# Side-chain swaps in a minibinder against Si:dkeyp-73d8.9

Target, Si:dkeyp-73d8.9 (possibly one domain of the protein): MRRFLILLSVLLVLEGNEAYEQLNQHEQRIVDKAIKQANEELGKQQHLDYSSILQANDGKRMLHVLLKPTSCEKKTPADHQGNCEIRHKAKPQVSCVACHEDINCFPLREHVKTTKAINDCLTSLSQQGGGLVLS

Starting binder, 79 residues: NLSEEEEEERNMKVFKALLKKFEAIKKRVKQPDDLMAEVNKLKQFVDKNVVPKDRDDFYAAIVEFAEAYRKEILAAQAQ

Folding the sequences together gives this model.
Amino acid sequence: MRRFLILLSVLLVLEGNEAYEQLNQHEQRIVDKAIKQANEELGKQQHLDYSSILQANDGKRMLHVLLKPTSCEKKTPADHQGNCEIRHKAKPQVSCVACHEDINCFPLREHVKTTKAINDCLTSLSQQGGGLVLS
Amino acid sequence: NLSEEEEEERNMKVFKALLKKFEAIKKRVKQPDDLMAEVNKLKQFVDKNVVPKDRDDFYAAIVEFAEAYRKEILAAQAQ
Repeated sequence: MRRFLILLSVLLVLEGNEAYEQLNQHEQRIVDKAIKQANEELGKQQHLDYSSILQANDGKRMLHVLLKPTSCEKKTPADHQGNCEIRHKAKPQVSCVACHEDINCFPLREHVKTTKAINDCLTSLSQQGGGLVLS
Repeated sequence: NLSEEEEEERNMKVFKALLKKFEAIKKRVKQPDDLMAEVNKLKQFVDKNVVPKDRDDFYAAIVEFAEAYRKEILAAQAQ
């Protein structure tokens, strides 16, 4: 296991976290909720914080947000911590599906539930009057 | 511990297959919506070929690939 993790890290050295400051205010608000909820429900000793958006619909009414453990200990309230470094090798990694203001967070192994949450959100948005156009 | 070497060999074979699938996706997929469908197929491939206790590292590799390649697609579309 340890040898496999080392090889994986070498082959996939990606500086892929997006700067939280590059998110607009709507995205930051949603990400802040996701951070709080994920740390509450799925967090262990390490604080989970923002890594990237994996998927979004055109209106950003659905956001699929990836969170990773950081160098910081978890504390309450679990707000965004810009000074905490992402620990790419640490577990658990968590993704959250935000449908409007409703956040559902899952460990990566529960990817079937994650996909269902995404699809249910997109279907719901389509039924609410599809063609919502934001510029 | 008894099958640790055998587990590592199996996991390395699955990882090599996963890297080939990443390359195939990058050649074929140019839209974010099509990427996520392929990402879901990769996770199912892991479910079929990796024992549960070892799967987390593979899911992490898949989402990190998705992170990186999504950025490339969006950057190419912004040009």

The site spanned the target's greasy N-terminal helix (Phe4, Leu8, Leu11), a strand surface (Ser51 to Gln55, Leu66, Lys68), and a patch containing Lys91, Leu108, Arg109 and His111. The binder approached it mainly with its third helix, supported by the other two.

Every structure and binding change here is a computer prediction, not an experimental observation. Each candidate was made from, and compared with, the best design so far.

## 1. Glu23 to Ala

Glu23, in the binder's first helix, had no stable contact with the target. With Ala there, the modelled interface deteriorated sharply, and no reliable binding pose emerged. The contacts don't explain this, and the swap was dropped.

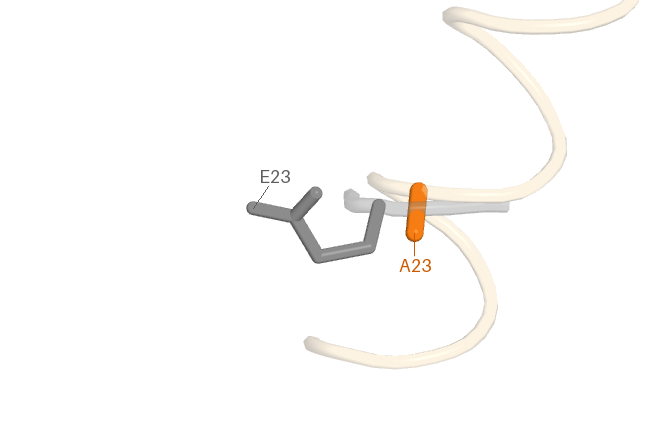
Binder Glu23 to Ala, with the old side chain gray and the new one orange; target residues, blue in these close-ups, are too distant to appear here. Only one of the repeated predictions is pictured each time, with dashes for its possible hydrogen bonds; a bond that most other predictions lack is treated as absent in the text.

## 2. Tyr59 to Ile

From the third helix, Tyr59 rested against the target's Leu108, Arg109 and His111. This swap caused a large deterioration in the modelled interface, leaving the binder's placement uncertain. A flat ring can lie along arginine and histidine side chains, and the shorter, branched Ile probably could not cover the same surface. Tyr stayed.

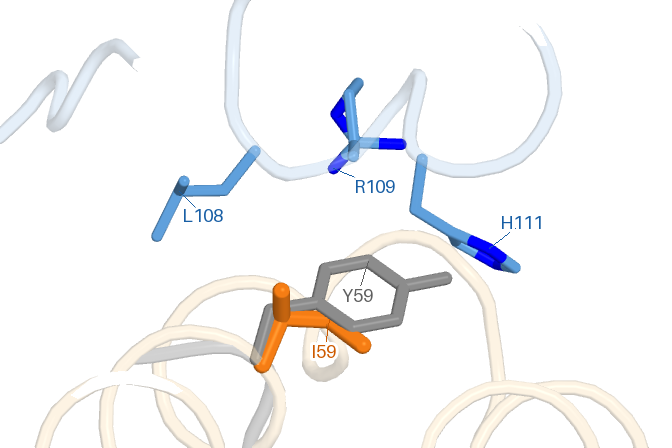
Tyr59 to Ile, overlaid on the earlier pose, with target Leu108, Arg109 and His111.

## 3. Arg70 to Lys

Arg70, late in the third helix, lay against the target's Ile53 and Leu54 and hydrogen-bonded to their backbone. The modelled interface deteriorated badly with Lys, which gave no dependable pose and was rejected. Charge alone evidently wasn't enough. Arginine's broad guanidinium group can reach neighbouring backbone carbonyls in a way that lysine's single amine may not.

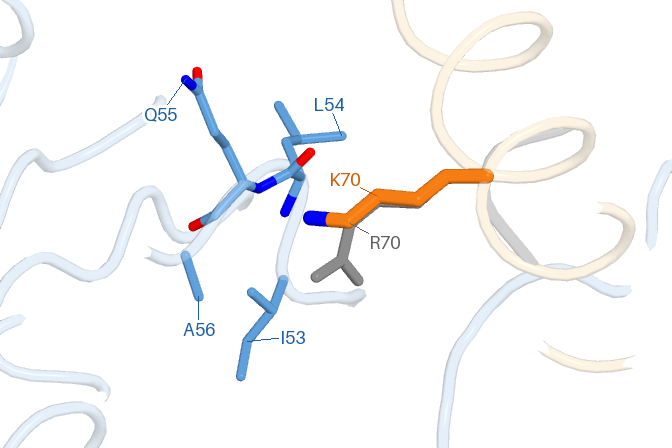
Arg70 to Lys, superposed on the earlier pose, beside target Ile53, Leu54, Gln55 and Ala56.

## 4. Asn40 to Gln

In the second helix, Asn40 formed a hydrogen bond with the target's Thr115. Lengthening it made the modelled interface deteriorate severely, and the complex could not be predicted with confidence. Gln carries the same amide one carbon farther out, which may have spoiled the geometry. Asn was retained.

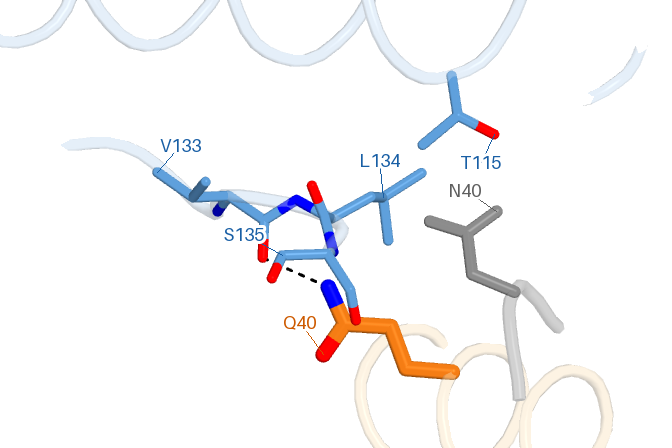
Asn40 to Gln, with target Thr115, Val133, Leu134 and Ser135.

## 5. Glu8 to Met

Glu8, in the first helix, only grazed the target's Met1. The candidate was discarded after a steep deterioration of the modelled interface. The binder had moved, and Met8 now sat against target Leu108 and His111, the patch previously covered by binder Tyr59. An exposed hydrophobic side chain may have encouraged this poorer arrangement.

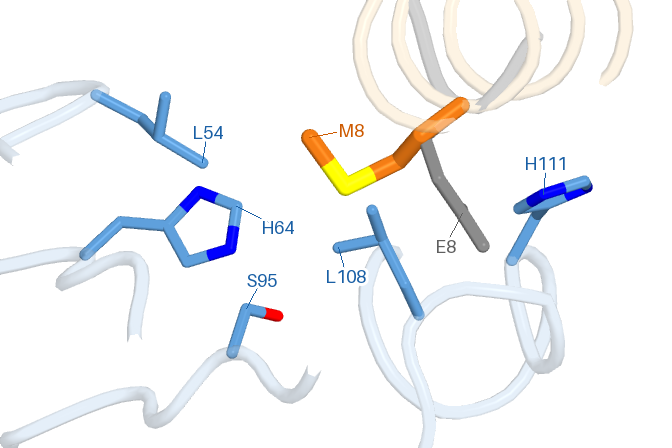
Glu8 to Met, with the old binder laid onto the new pose, near target Leu54, His64, Ser95, Leu108 and His111.

## 6. Phe15 to Trp

The first helix's Phe15 nestled among Phe4, Leu8 and Leu11 of the target's N-terminal helix. With Trp, the modelled interface deteriorated greatly and no trustworthy pose remained. Both residues suit greasy surroundings, so the larger indole was probably a poor fit between the helices. Phe was kept.

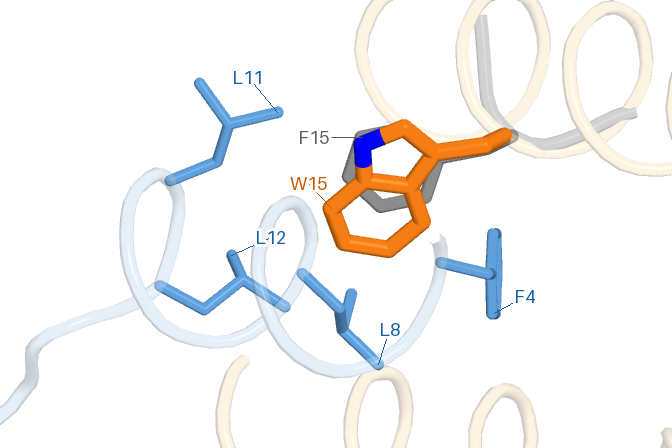
Phe15 to Trp, placed on the earlier pose, among target Phe4, Leu8, Leu11 and Leu12.

## 7. Ala61 to Gly

Ala61, in the third helix, touched the target's Leu8. Removing its methyl group was enough for a major deterioration of the modelled interface, with no well-defined pose. Gly offers no side chain for packing and tends to destabilize helices, and either effect could have contributed. Ala stayed.

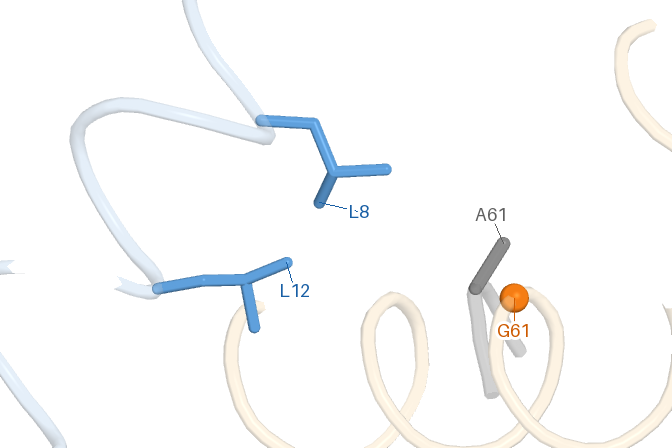
Ala61 to Gly, beside target Leu8 and Leu12.

## 8. Arg70 to Ile

This candidate returned to the binder arginine that packed against target Ile53 and Leu54 and bonded to their backbone. The modelled interface again deteriorated heavily, and the swap was dropped. There was no convincing pose to inspect, but Ile cannot donate side-chain hydrogen bonds. Together with Lys, it suggested that neither hydrophobicity nor charge replaces arginine's bonding geometry.

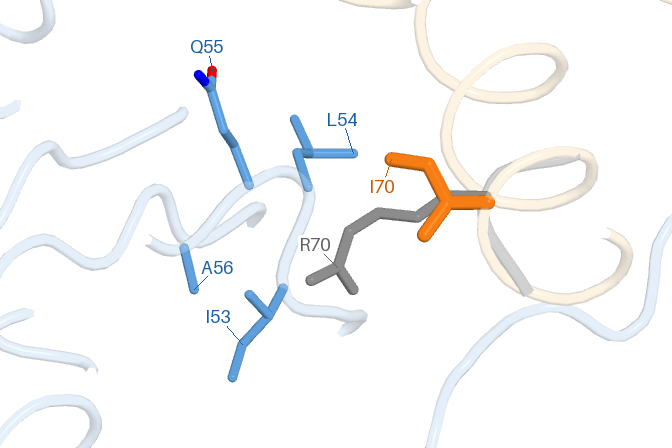
Arg70 to Ile, overlaid on the earlier pose, with target Ile53, Leu54, Gln55 and Ala56.

## 9. Asp56 to Glu

Near the start of the third helix, Asp56 made a salt bridge with the target's Arg109. Although the charge was preserved, the modelled interface deteriorated drastically and the binder had no reliable placement. The longer side chain may have carried the carboxylate past its best position, so Asp remained.

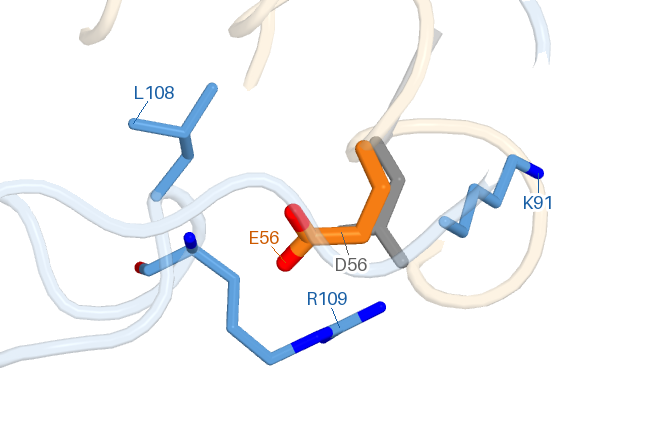
Asp56 to Glu, superposed on the earlier pose, near target Lys91, Leu108 and Arg109.

## 10. Met12 to Glu

Met12, in the first helix, made only glancing contact with the target's Leu7. The modelled interface improved, and this candidate became the best design so far.

Glu12 packed against target Phe4. Farther away, binder Glu67 gained contact with target Gly16, and binder Lys71 hydrogen-bonded to the backbone of target Asn17. Glutamate probably suited this edge position because its methylenes can touch a ring while its charged tip stays near water. The distant gains suggest that the target's N-terminal segment also settled better along the binder.

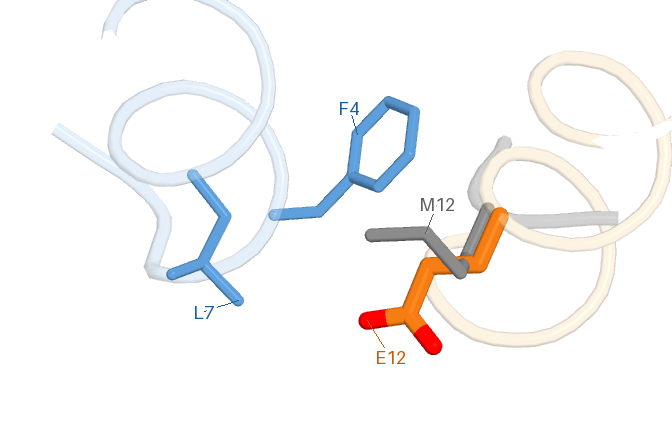
Met12 to Glu, with target Phe4 and Leu7.

## 11. Val63 to Phe

In the Glu12 design, Val63 of the third helix sat among the target's Leu54, Leu66 and Leu108. A large deterioration of the modelled interface followed the swap, and no credible pose was found. The leucines likely left room for a compact side chain but not for a phenyl ring. Val stayed.

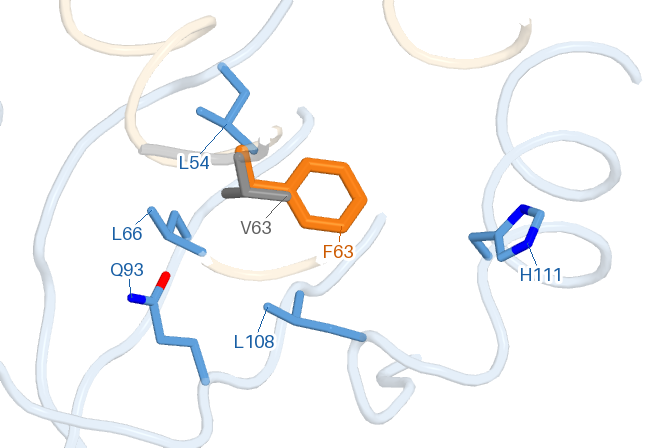
Val63 to Phe, laid onto the earlier pose, with target Leu54, Leu66, Gln93, Leu108 and His111.

## 12. Glu64 to Asp

Glu64, also in the third helix, lightly brushed the target's Leu12, Lys68 and Ala90. Shortening it left the modelled interface essentially unchanged, so the swap was not adopted.

Asp64 formed a salt bridge with target Lys68. However, binder Val63 lost target Leu54, and the recently gained contacts with target Gly16 and Asn17 disappeared. These losses may have cancelled the benefit of the new ion pair.

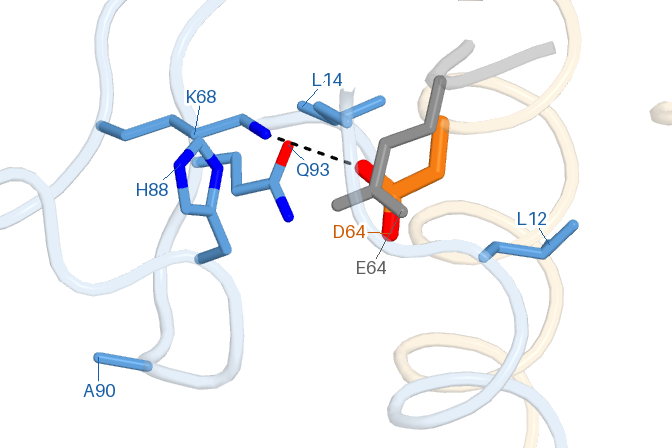
Glu64 to Asp, near target Leu12, Leu14, Lys68, His88, Ala90 and Gln93.

## 13. Glu12 to Val

The binder's newly installed Glu12 had been leaning on the target's Phe4. With Val, the modelled interface deteriorated, and Glu was kept.

Val12 held no lasting target contact, and the pose shifted. Binder Phe15 lost target Phe4 and Leu8, while binder Glu67 lost target Gly16. Val was probably too short and is less comfortable in a helix. Since the long Met had also trailed Glu, a polar tip seemed to matter as well as reach.

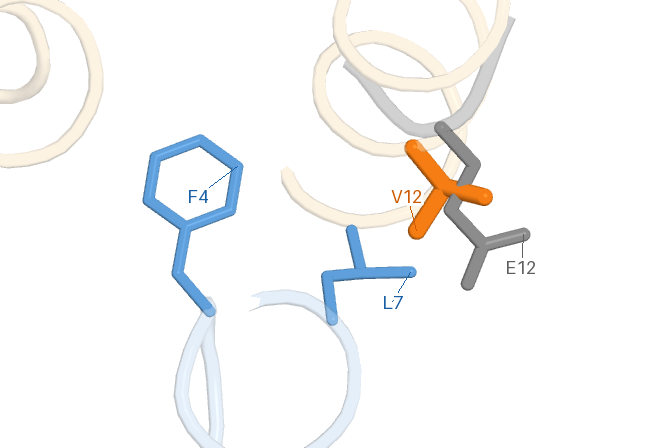
Glu12 to Val, with target Phe4 and Leu7.

## 14. Glu64 to Thr

Binder Glu64 still had only marginal contact with the target's Leu12, Lys68 and Ala90. Thr brought an improvement in the modelled interface, making this candidate, with Glu12 and Thr64, the best design so far.

Thr64 packed against target Leu11 and Leu12. Binder Lys16 picked up target Leu7 and binder Glu67 packed on target Leu66, although binder Val63 lost target Leu54 and binder Lys71 lost target Glu18. Threonine's small, uncharged side chain and methyl group probably suited the leucines better than either acid did.

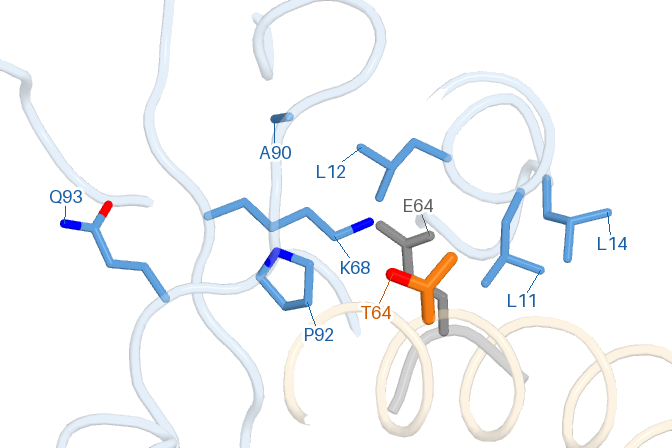
Glu64 to Thr, among target Leu11, Leu12, Leu14, Lys68, Ala90, Pro92 and Gln93.

## 15. Arg70 to Phe

In the updated binder, Arg70 still bonded to the backbone of target Ile53 and Leu54 and packed against Leu54. The modelled interface deteriorated dramatically, with no settled pose, and Phe was rejected. Its ring is flat like a guanidinium group but has no donors, again pointing to the backbone hydrogen bonds as the likely requirement.

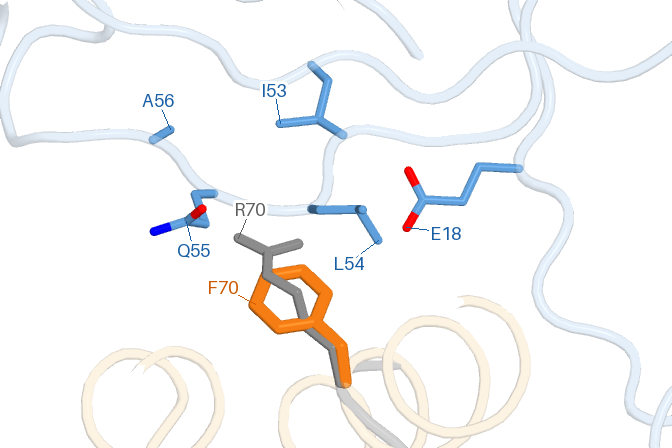
Arg70 to Phe, overlaid on the earlier pose, with target Glu18, Ile53, Leu54, Gln55 and Ala56.

## 16. Tyr59 to Trp

Binder Tyr59 continued to cover the target's Leu108, Arg109 and His111. Enlarging the ring made the modelled interface deteriorate sharply and left the pose unresolved. With Ile also having fared badly, the patch seemed to favor tyrosine's particular size and shape, and possibly its hydroxyl. Tyr stayed.

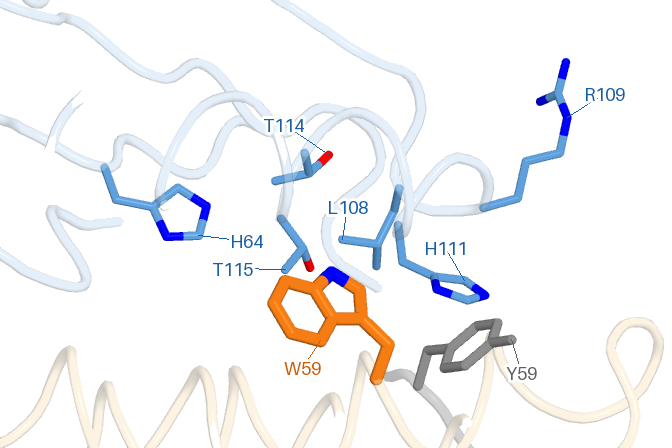
Tyr59 to Trp, near target His64, Leu108, Arg109, His111, Thr114 and Thr115.

## 17. Ala60 to Val

Ala60, in the third helix, lay against the target's Lys91 and Pro92. The modelled interface held roughly steady, and the swap was not carried forward.

Val60 kept target Lys91 and traded Pro92 for Gln93. Binder Lys16, Asp57 and Val63 lost their contacts with target Leu7, Leu8 and Pro92, respectively. The loop apparently accommodated the extra bulk without any net gain.

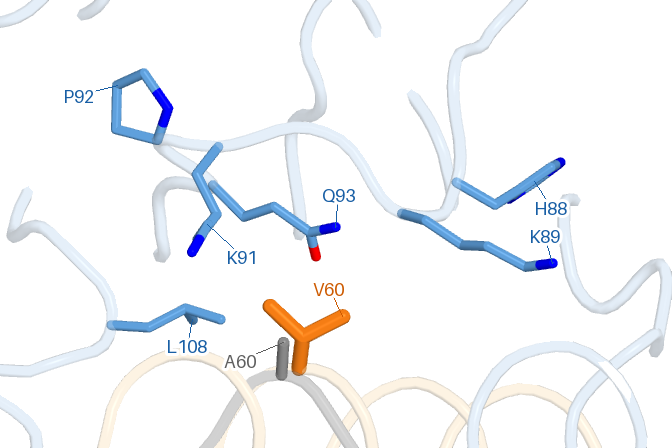
Ala60 to Val, with target His88, Lys89, Lys91, Pro92, Gln93 and Leu108.

## What the predictions favor

The best design overall was candidate 14, carrying Met12 to Glu and Glu64 to Thr: NLSEEEEEERNEKVFKALLKKFEAIKKRVKQPDDLMAEVNKLKQFVDKNVVPKDRDDFYAAIVTFAEAYRKEILAAQAQ

Its modelled interface was confidently predicted and greatly improved over the start. In this complex, binder Glu12 also formed a salt bridge with target Arg3.

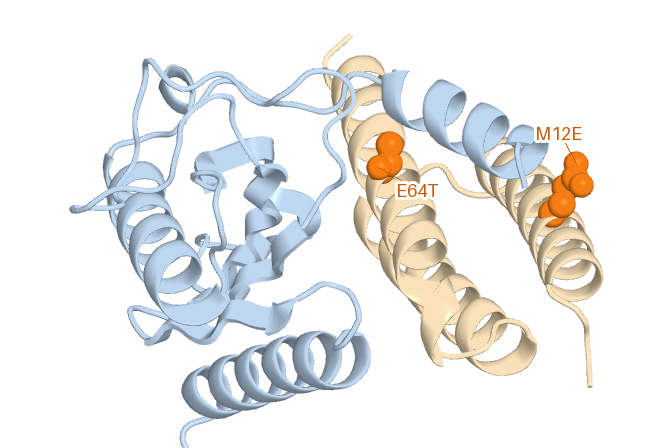
The final complex, with the target pale blue, the binder pale orange and the side chains that differ from the start as orange spheres.

The predictions favor a closely fitted third helix on the binder. It needs Arg70 for the backbone of target Ile53 and Leu54, Tyr59 for target Leu108, Arg109 and His111, a short acid at 56 for target Arg109, and a compact hydrophobe at 63 for target Leu66 and Leu108. Binder Glu67 (bonding to target Ser51, Ser52 and Lys68), Asp57 (to target Lys91) and Asp47 (to target His111) also carried the interface, but were never varied.

Along the target's greasy N-terminal helix, the predictions favor Phe at binder position 15, Ala at 61, small uncharged Thr at 64, and long, polar-tipped Glu at 12. They argue against extra bulk at 15, 59 and 63, longer side chains at 40 and 56, Gly at 61, and replacing the peripheral Glu8 with Met or Glu23 with Ala. At the established contacts, even conservative swaps were predicted to be costly, while both gains came from positions that had only skimmed the target.